Q: The target is a phytocyanin domain-containing protein from Oryzinae.

Target sequence: MGVMGWPNYKPFRAGDVLLFKYKAGQHNVVVMRDPVAYSLCRQFPPNATTYSSGDDRVTLAHGMTFFLCNVSDHCTNGMMMVVTAS

Starting nanobody, numbered sequentially: QVQLQESGGGLVQAGGSLRLSCAASGRTYILATMGWFRQAPGKEREFVATINLVSGYTYYTDSVKGRFTISRDNAKNTVYLQMNSLKPDDTAVYYCAATTYFPLEPPEEDDLDYWGQGTQVTVSS

Predicted structure:
């Protein structure tokens, strides 16, 4: 049912590029560093970056980066992800 | 180079269960998403289920929700499809598929970069 024994799916490094693909207009990718906003499915003020092209490339910074889709109820339905890069 | 190898298919009576496995090998660290498609005789290959290998987020086609469960064992680079309450309409060749990006919706066939050879599932009345 869930992930077993996985501290992080794979080792990520700062500078790695994550690719997100979807039909433009149906989703977005909100990228933030704030774990509270992430846990509440909220896009907070100017430190969050929103991508909506349907073919987004996000370069990881060192540390934790939080991703969510804030379209409709997608985030509350679990469309969210956290990545830690060293 | 990523190779996907399915196993666990077979013949089962309606109402029964099967667990499919898909082992990934090669450059598996590039994969972001894995899942299952199926093709019944004379039909187009259709989406069944996917899992985000980082977040564990899953998508299912409507006809299998509540009966099928996709899961992962990332240490083994393996994804599973637990199929319960099987129906004759589930008869198909089941294909494992994978891609290097994160789809934010159930993927179409063309969204997947790597494919296994398929495993036959036959559900008899």
């Amino acid at each position: 049912m869930g992930v077993m024994g996985w501290p992080n799916y794979k080792p990520f490094r700062a500078g790695d590029v994550l690719l997100f693909k979807y039909k433009a207009g149906q989703h977005n990718v909100v990228v933030m560093r704030d774990p509270v906003a992430y846990s509440l499915c909220r896009q907070f003020p100017p430190n969050a970056t929103t991508y909506s092209s349907g073919d987004d490339r996000v370069t990881l910074a060192h540390g934790m980066t939080f991703f969510l889709c804030n379209v409709s109820d997608h985030c509350t339905n679990g469309m969210m992800m956290v990545v830690t890069a060293s | 180079q990523v190779q996907l190898q399915e196993s666990g298919g077979g013949l089962v009576q309606a109402g029964g269960s099967l667990r499919l496995s898909c082992a990934a090998s090669g450059r598996t660290y590039i994969l972001a998403t894995m899942g299952w498609f199926r093709q019944a005789p004379g039909k187009e290959r259709e989406f069944v289920a996917t899992i985000n290998l980082v977040s564990g987020y899953t998508y299912y086609t409507d006809s299998v929700k509540g009966r099928f469960t996709i899961s992962r064992d990332n240490a083994k680079n393996t994804v599973y499809l637990q199929m319960n309450s099987l129906k004759p309409d589930d008869t198909a060749v089941y294909y494992c598929a994978a891609t290097t990006y994160f789809p934010l919706e159930p993927p179409e066939e063309d969204d997947l970069d790597y494919w296994g050879q398929g495993t036959q599932v036959t559900v008899s009345s």

All structures and binding effects here are computed, and none has been measured.

What happens with N to V at position 52, S to T at 55, Y to D at 101 and E to T at 105?

A: Predicted binding is greatly reduced, and no reliable pose emerges. In the starting CDR2, N52 grazes target M81 and S55 rests against it. In CDR3, Y101 packs against target L19 and K21, while E105 hydrogen-bonds to target H27 and the K23 backbone. No single swap can be blamed.

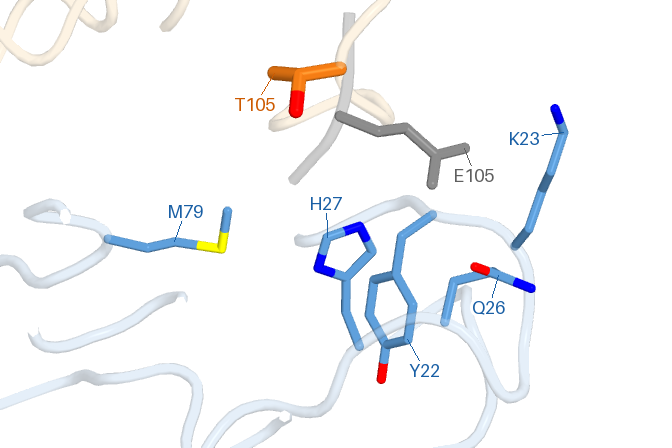
E to T at 105, overlaid on the earlier pose near target Y22, K23 and H27, with old side chains gray, new ones orange and target residues blue. The close-ups each come from a single predicted structure, whose polar contacts are dashed; the text goes by what most predictions agree on, which may be fewer bonds.

Q: And A to Q at position 32, Y to S at 57, P to I at 103 and E to D at 105?

A: This variant scores far below the start. CDR1's Q32 makes no lasting contact, I103 meets target K21 more fully, and D105 keeps the glutamate's hydrogen bonds. In CDR2, Y57 covers target G78 and M79, whereas serine only brushes G78, a plausible cost.

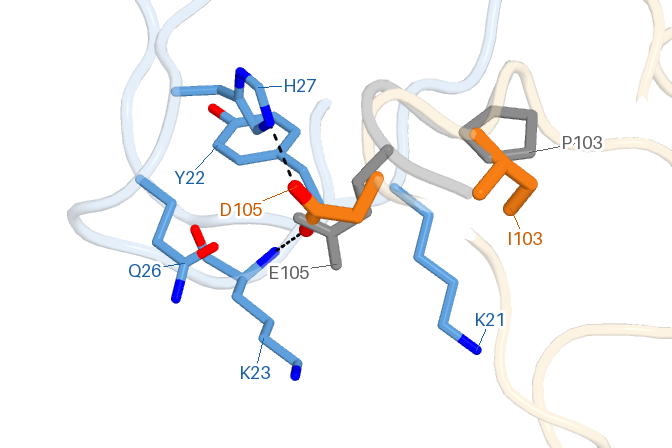
E to D at 105 and P to I at 103, beside target K21, K23 and H27.

Q: What about Y to F at position 59, Y to H at 101, F to D at 102 and E to N at 105?

A: It comes out far behind in the prediction, without a dependable pose. CDR2's Y59 only skims target M79, but CDR3's F102 lies against target L18, F20 and M81. A charged aspartate probably suits that greasy patch poorly.

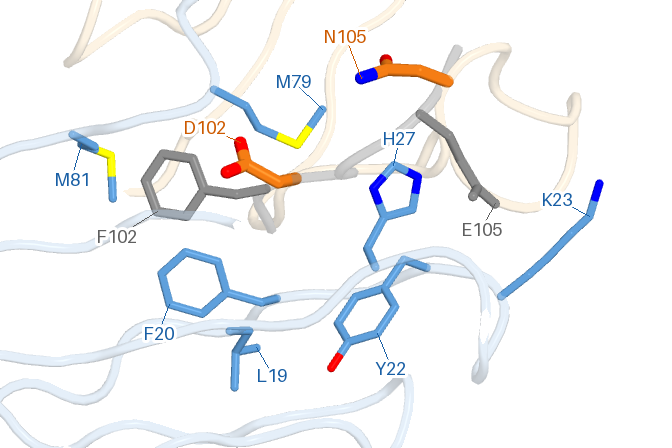
F to D at 102 and E to N at 105, overlaid on the earlier pose near target F20, H27 and M81.

Q: Y to Q at position 57 with Y to I at 101?

A: Predicted binding is essentially unchanged, so the start remains the running best. Q57 keeps target M79 but loses G78, I101 retains target L19 and K21, and binder D111 gains a salt bridge to K21.

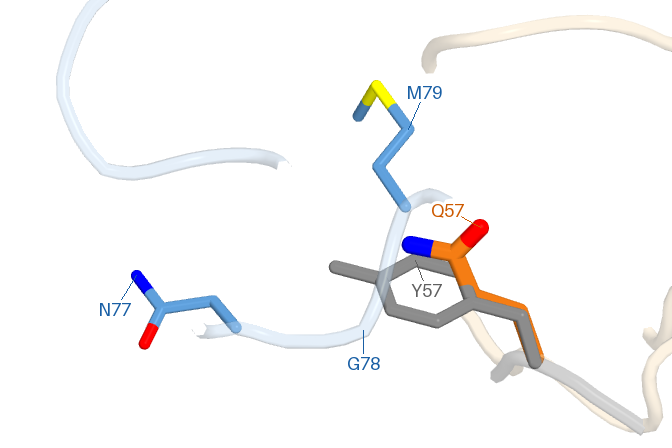
Y to Q at 57, beside target G78 and M79.

Q: And Y to I at position 101 alone?

A: Predicted binding is greatly improved, making this the running best. Both side chains touch target L19 and K21, so the contacts don't explain the gain. The comparison does suggest that Q57 cancels the benefit in the previous variant.

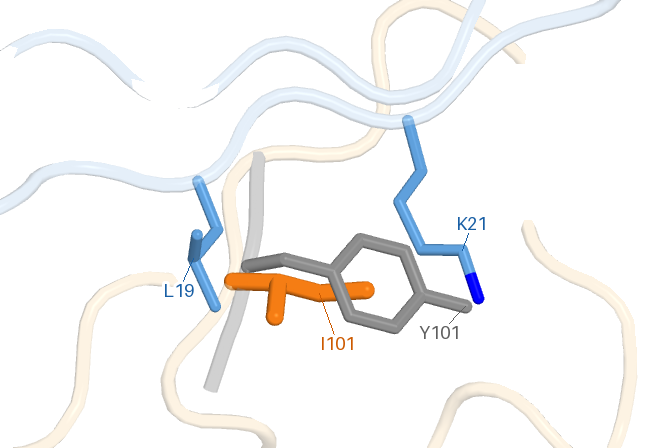
Y to I at 101, beside target L19 and K21.

Q: Y to S at position 29 and E to D at 105?

A: The variant comes out ahead in the prediction, and both swaps carry forward. In CDR1, S29 leans on target K10, giving up a backbone hydrogen bond there and contact with P11. The shorter D105 packs less widely but bonds to target H27 as well as the K23 backbone, which may help.

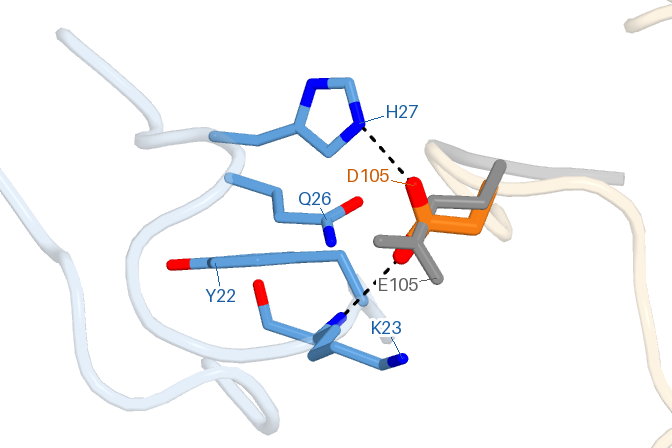
E to D at 105, near target Y22, K23 and H27.

Q: N to Y at position 52 with F to V at 102?

A: This is expected to be a much weaker binder, and its placement is uncertain. Valine may be too small to span target L18, F20 and M81 as F102 does, or tyrosine may crowd M81.

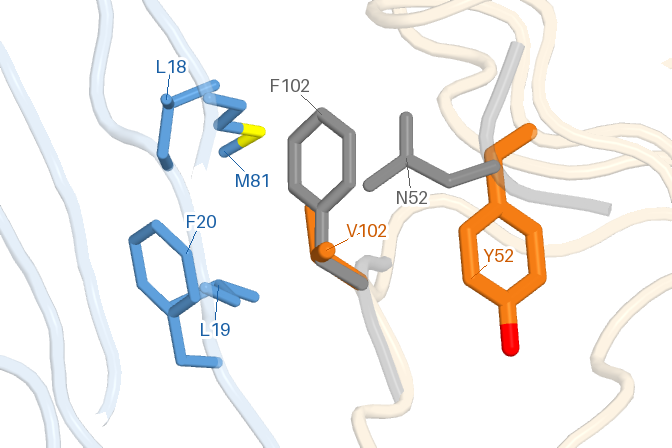
F to V at 102 and N to Y at 52, near target L18, F20 and M81.

Q: How about S to Q at position 55, I to P at 101, F to N at 102 and P to R at 103?

A: The combination is predicted to be strongly deleterious. Q55, P101 and R103 keep their predecessors' partners. N102 preserves the backbone bonds to target L19 and K21 but loses L18 and M81. The pose shifts, breaking binder D105's bond to target H27 and binder D111's salt bridge. Backbone pairing alone seems insufficient.

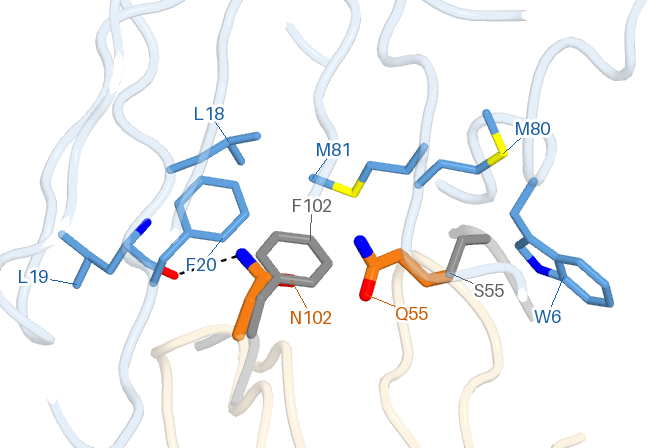
F to N at 102 and S to Q at 55, near target L18, F20 and M81.

Q: I to N at position 30, V to F at 54, Y to S at 57 and D to N at 105?

A: Predicted binding is sharply reduced, with no trustworthy pose. CDR1's I30 hardly reaches target K10, but CDR2's V54 nestles against target F12 and M81, where a ring might not fit. Position 57 also loses its ring and 105 its charge, so the cause is unresolved.

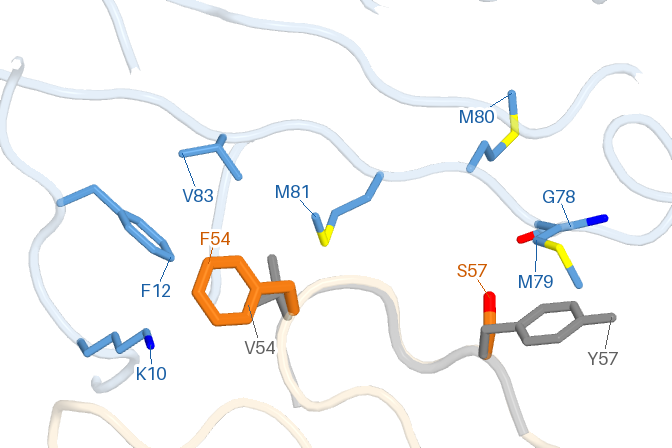
V to F at 54 and Y to S at 57, overlaid on the earlier pose near target F12, M79 and M81.

Q: I to V at position 30, A to H at 32, Y to V at 57 and P to E at 103?

A: This scores far below the running best. H32 gains target F12 and E103 still only grazes target K21, while V30 and V57 make no lasting contact. Uncovering target G78 and M79 is a likely cost.

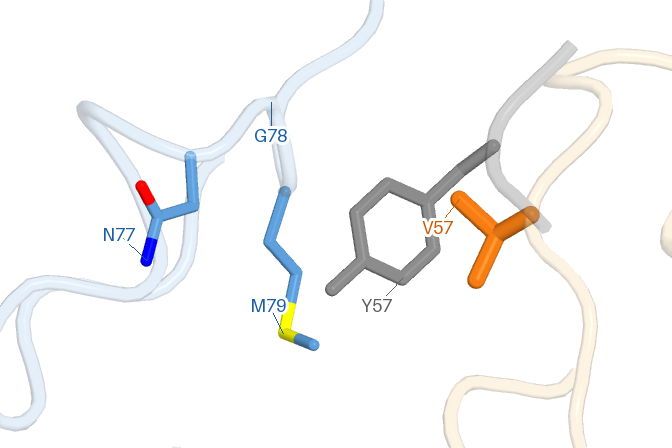
Y to V at 57, near target G78 and M79.

Q: V to K at position 54 with L to I at 104?

A: It falls far behind in the prediction and finds no convincing pose. Lysine brings charge to a hydrophobic spot. CDR3's L104 packs against target Y22 and H27 and makes backbone bonds to K21 and H27, so either swap could matter.

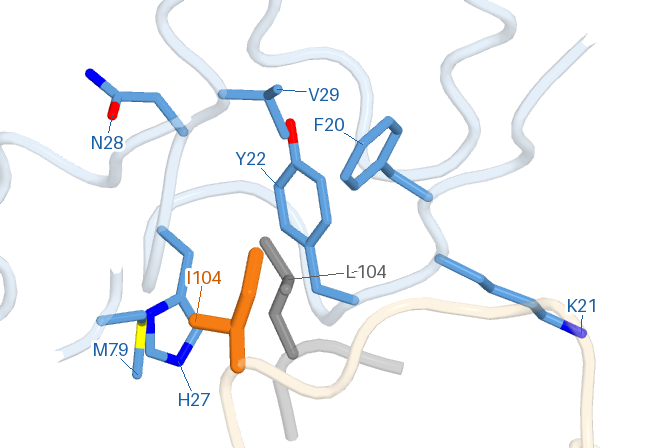
L to I at 104, near target K21, Y22 and H27.

Q: S to V at position 29, I to E at 30, S to M at 55 and Y to F at 57?

A: Predicted binding is heavily reduced, and the pose is unresolved. The original residues face target K10, M81, G78 and M79. Methionine may be too bulky beside M81, but no new contacts are available to check that.

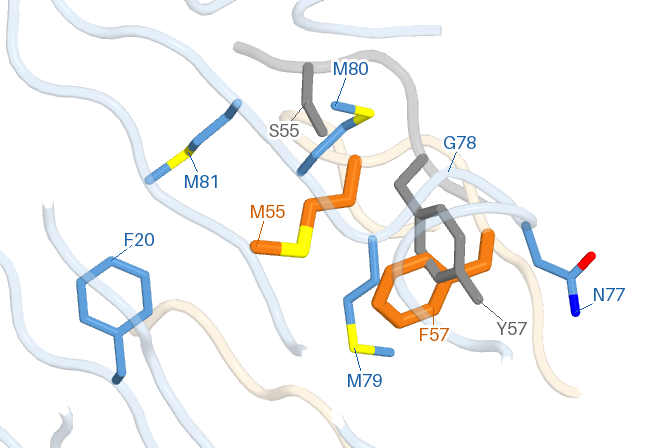
S to M at 55 and Y to F at 57, near target G78, M79 and M81.

Q: L to Y at position 53?

A: The swap is predicted to be deleterious. Either side chain at this CDR2 position only skims target W6, and binder S29 gains a backbone bond to target K10, so the contacts leave the loss unexplained.

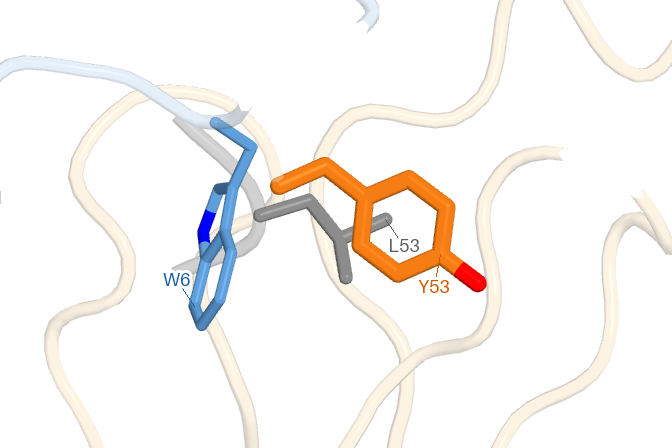
L to Y at 53, beside target W6.

Q: S to W at position 29, Y to F at 57, I to Y at 101 and P to I at 103?

A: This is expected to be a stronger binder and becomes the running best. W29 keeps target K10, and F57 covers target G78 and M79 without a hydroxyl. The restored Y101 adds target F20, and I103 packs against target K21, though binder D111 stops packing there. Broader hydrophobic contact may help, but no swap earns individual credit.

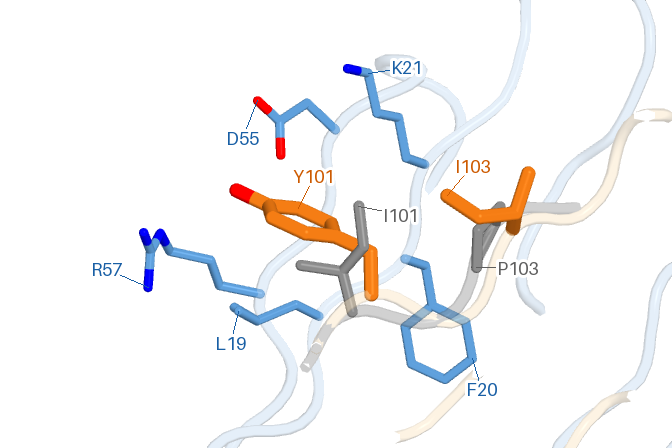
I to Y at 101 and P to I at 103, beside target L19, F20 and K21.

Q: D to R at position 111?

A: It scores below the running best. This CDR3 residue trades its salt bridge with target K21 for contact with Y22, plausibly because like charges repel. Binder Y101, I103 and D105 also lose contacts, despite gains elsewhere at target W6.

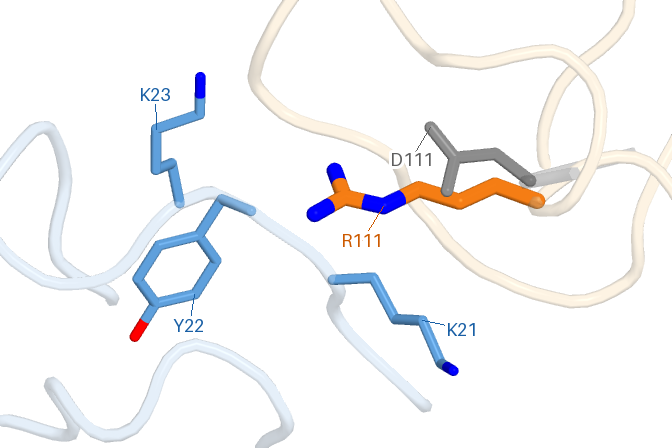
D to R at 111, near target K21 and Y22.

Q: L to I at position 104 by itself?

A: Predicted binding is greatly reduced. Isoleucine keeps most of leucine's contacts and adds target M79, but the backbone bond to target H27 disappears. Branching next to the backbone may distort the loop, and new contacts elsewhere with target W6 don't compensate.

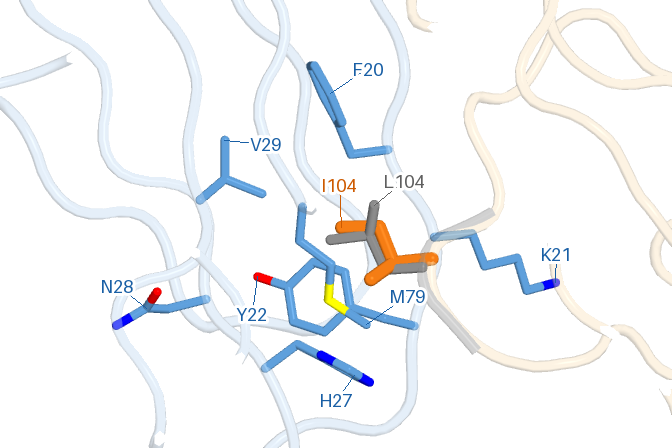
L to I at 104, near target Y22, H27 and M79.

Q: W to R at position 29?

A: The swap is predicted to be roughly neutral and isn't kept. Packing against target K10 gives way to hydrogen bonds with K10 and P11 and a salt bridge to D16. Such polar contacts may only repay the cost of shedding water.

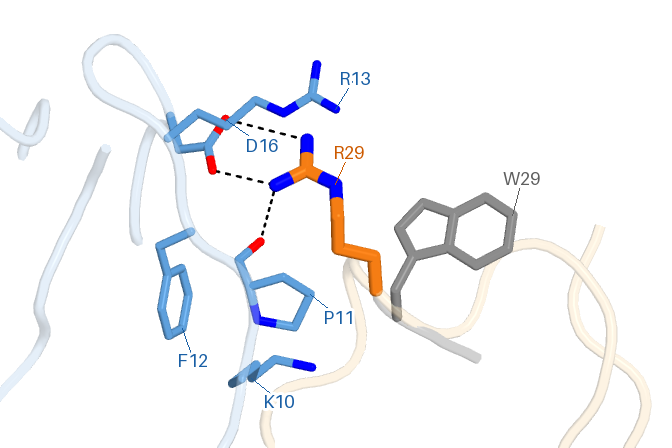
W to R at 29, near target K10, P11 and D16.

Q: Which design is best overall?

A: The one carrying W29, F57, I103 and D105, with Y101 restored. It comes out far ahead of the start in the prediction, with a confidently modelled interface.

Final sequence: QVQLQESGGGLVQAGGSLRLSCAASGRTWILATMGWFRQAPGKEREFVATINLVSGFTYYTDSVKGRFTISRDNAKNTVYLQMNSLKPDDTAVYYCAATTYFILDPPEEDDLDYWGQGTQVTVSS

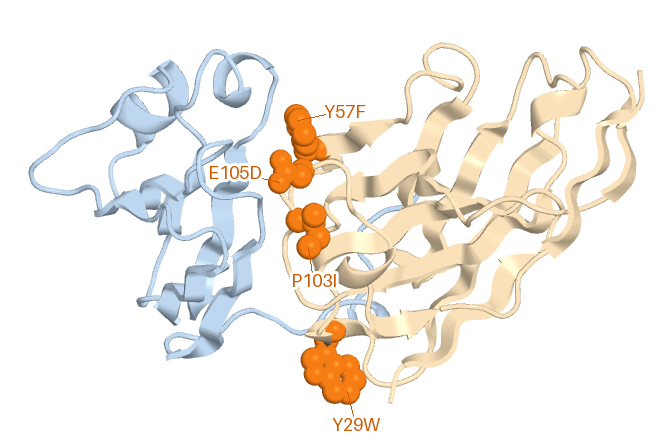
The final complex, with the target pale blue, the binder pale orange and side chains that differ from the start as orange spheres.

Q: What does this target want from a binder?

A: The predictions favor a CDR3 whose backbone pairs, through positions 102 and 104, with the target strand at L19 and K21. They favor phenylalanine at 102 over target L18, F20 and M81, leucine at 104 against target Y22 and H27, and hydrophobic side chains at 101 and 103, with isoleucine or tyrosine at 101 depending on context. Acidic residues suit 105, beside target H27, and 111, opposite target K21.

In CDR2, the leading designs keep small residues at 54 and 55 beside target M81, and an aromatic ring at 57 over target G78 and M79. CDR1 position 29 tolerates varied side chains.

The clearest things to avoid are isoleucine at 104, arginine at 111 and tyrosine at 53. Smaller or polar replacements at 57 and 102 also look unfavorable, though that evidence comes from combined swaps.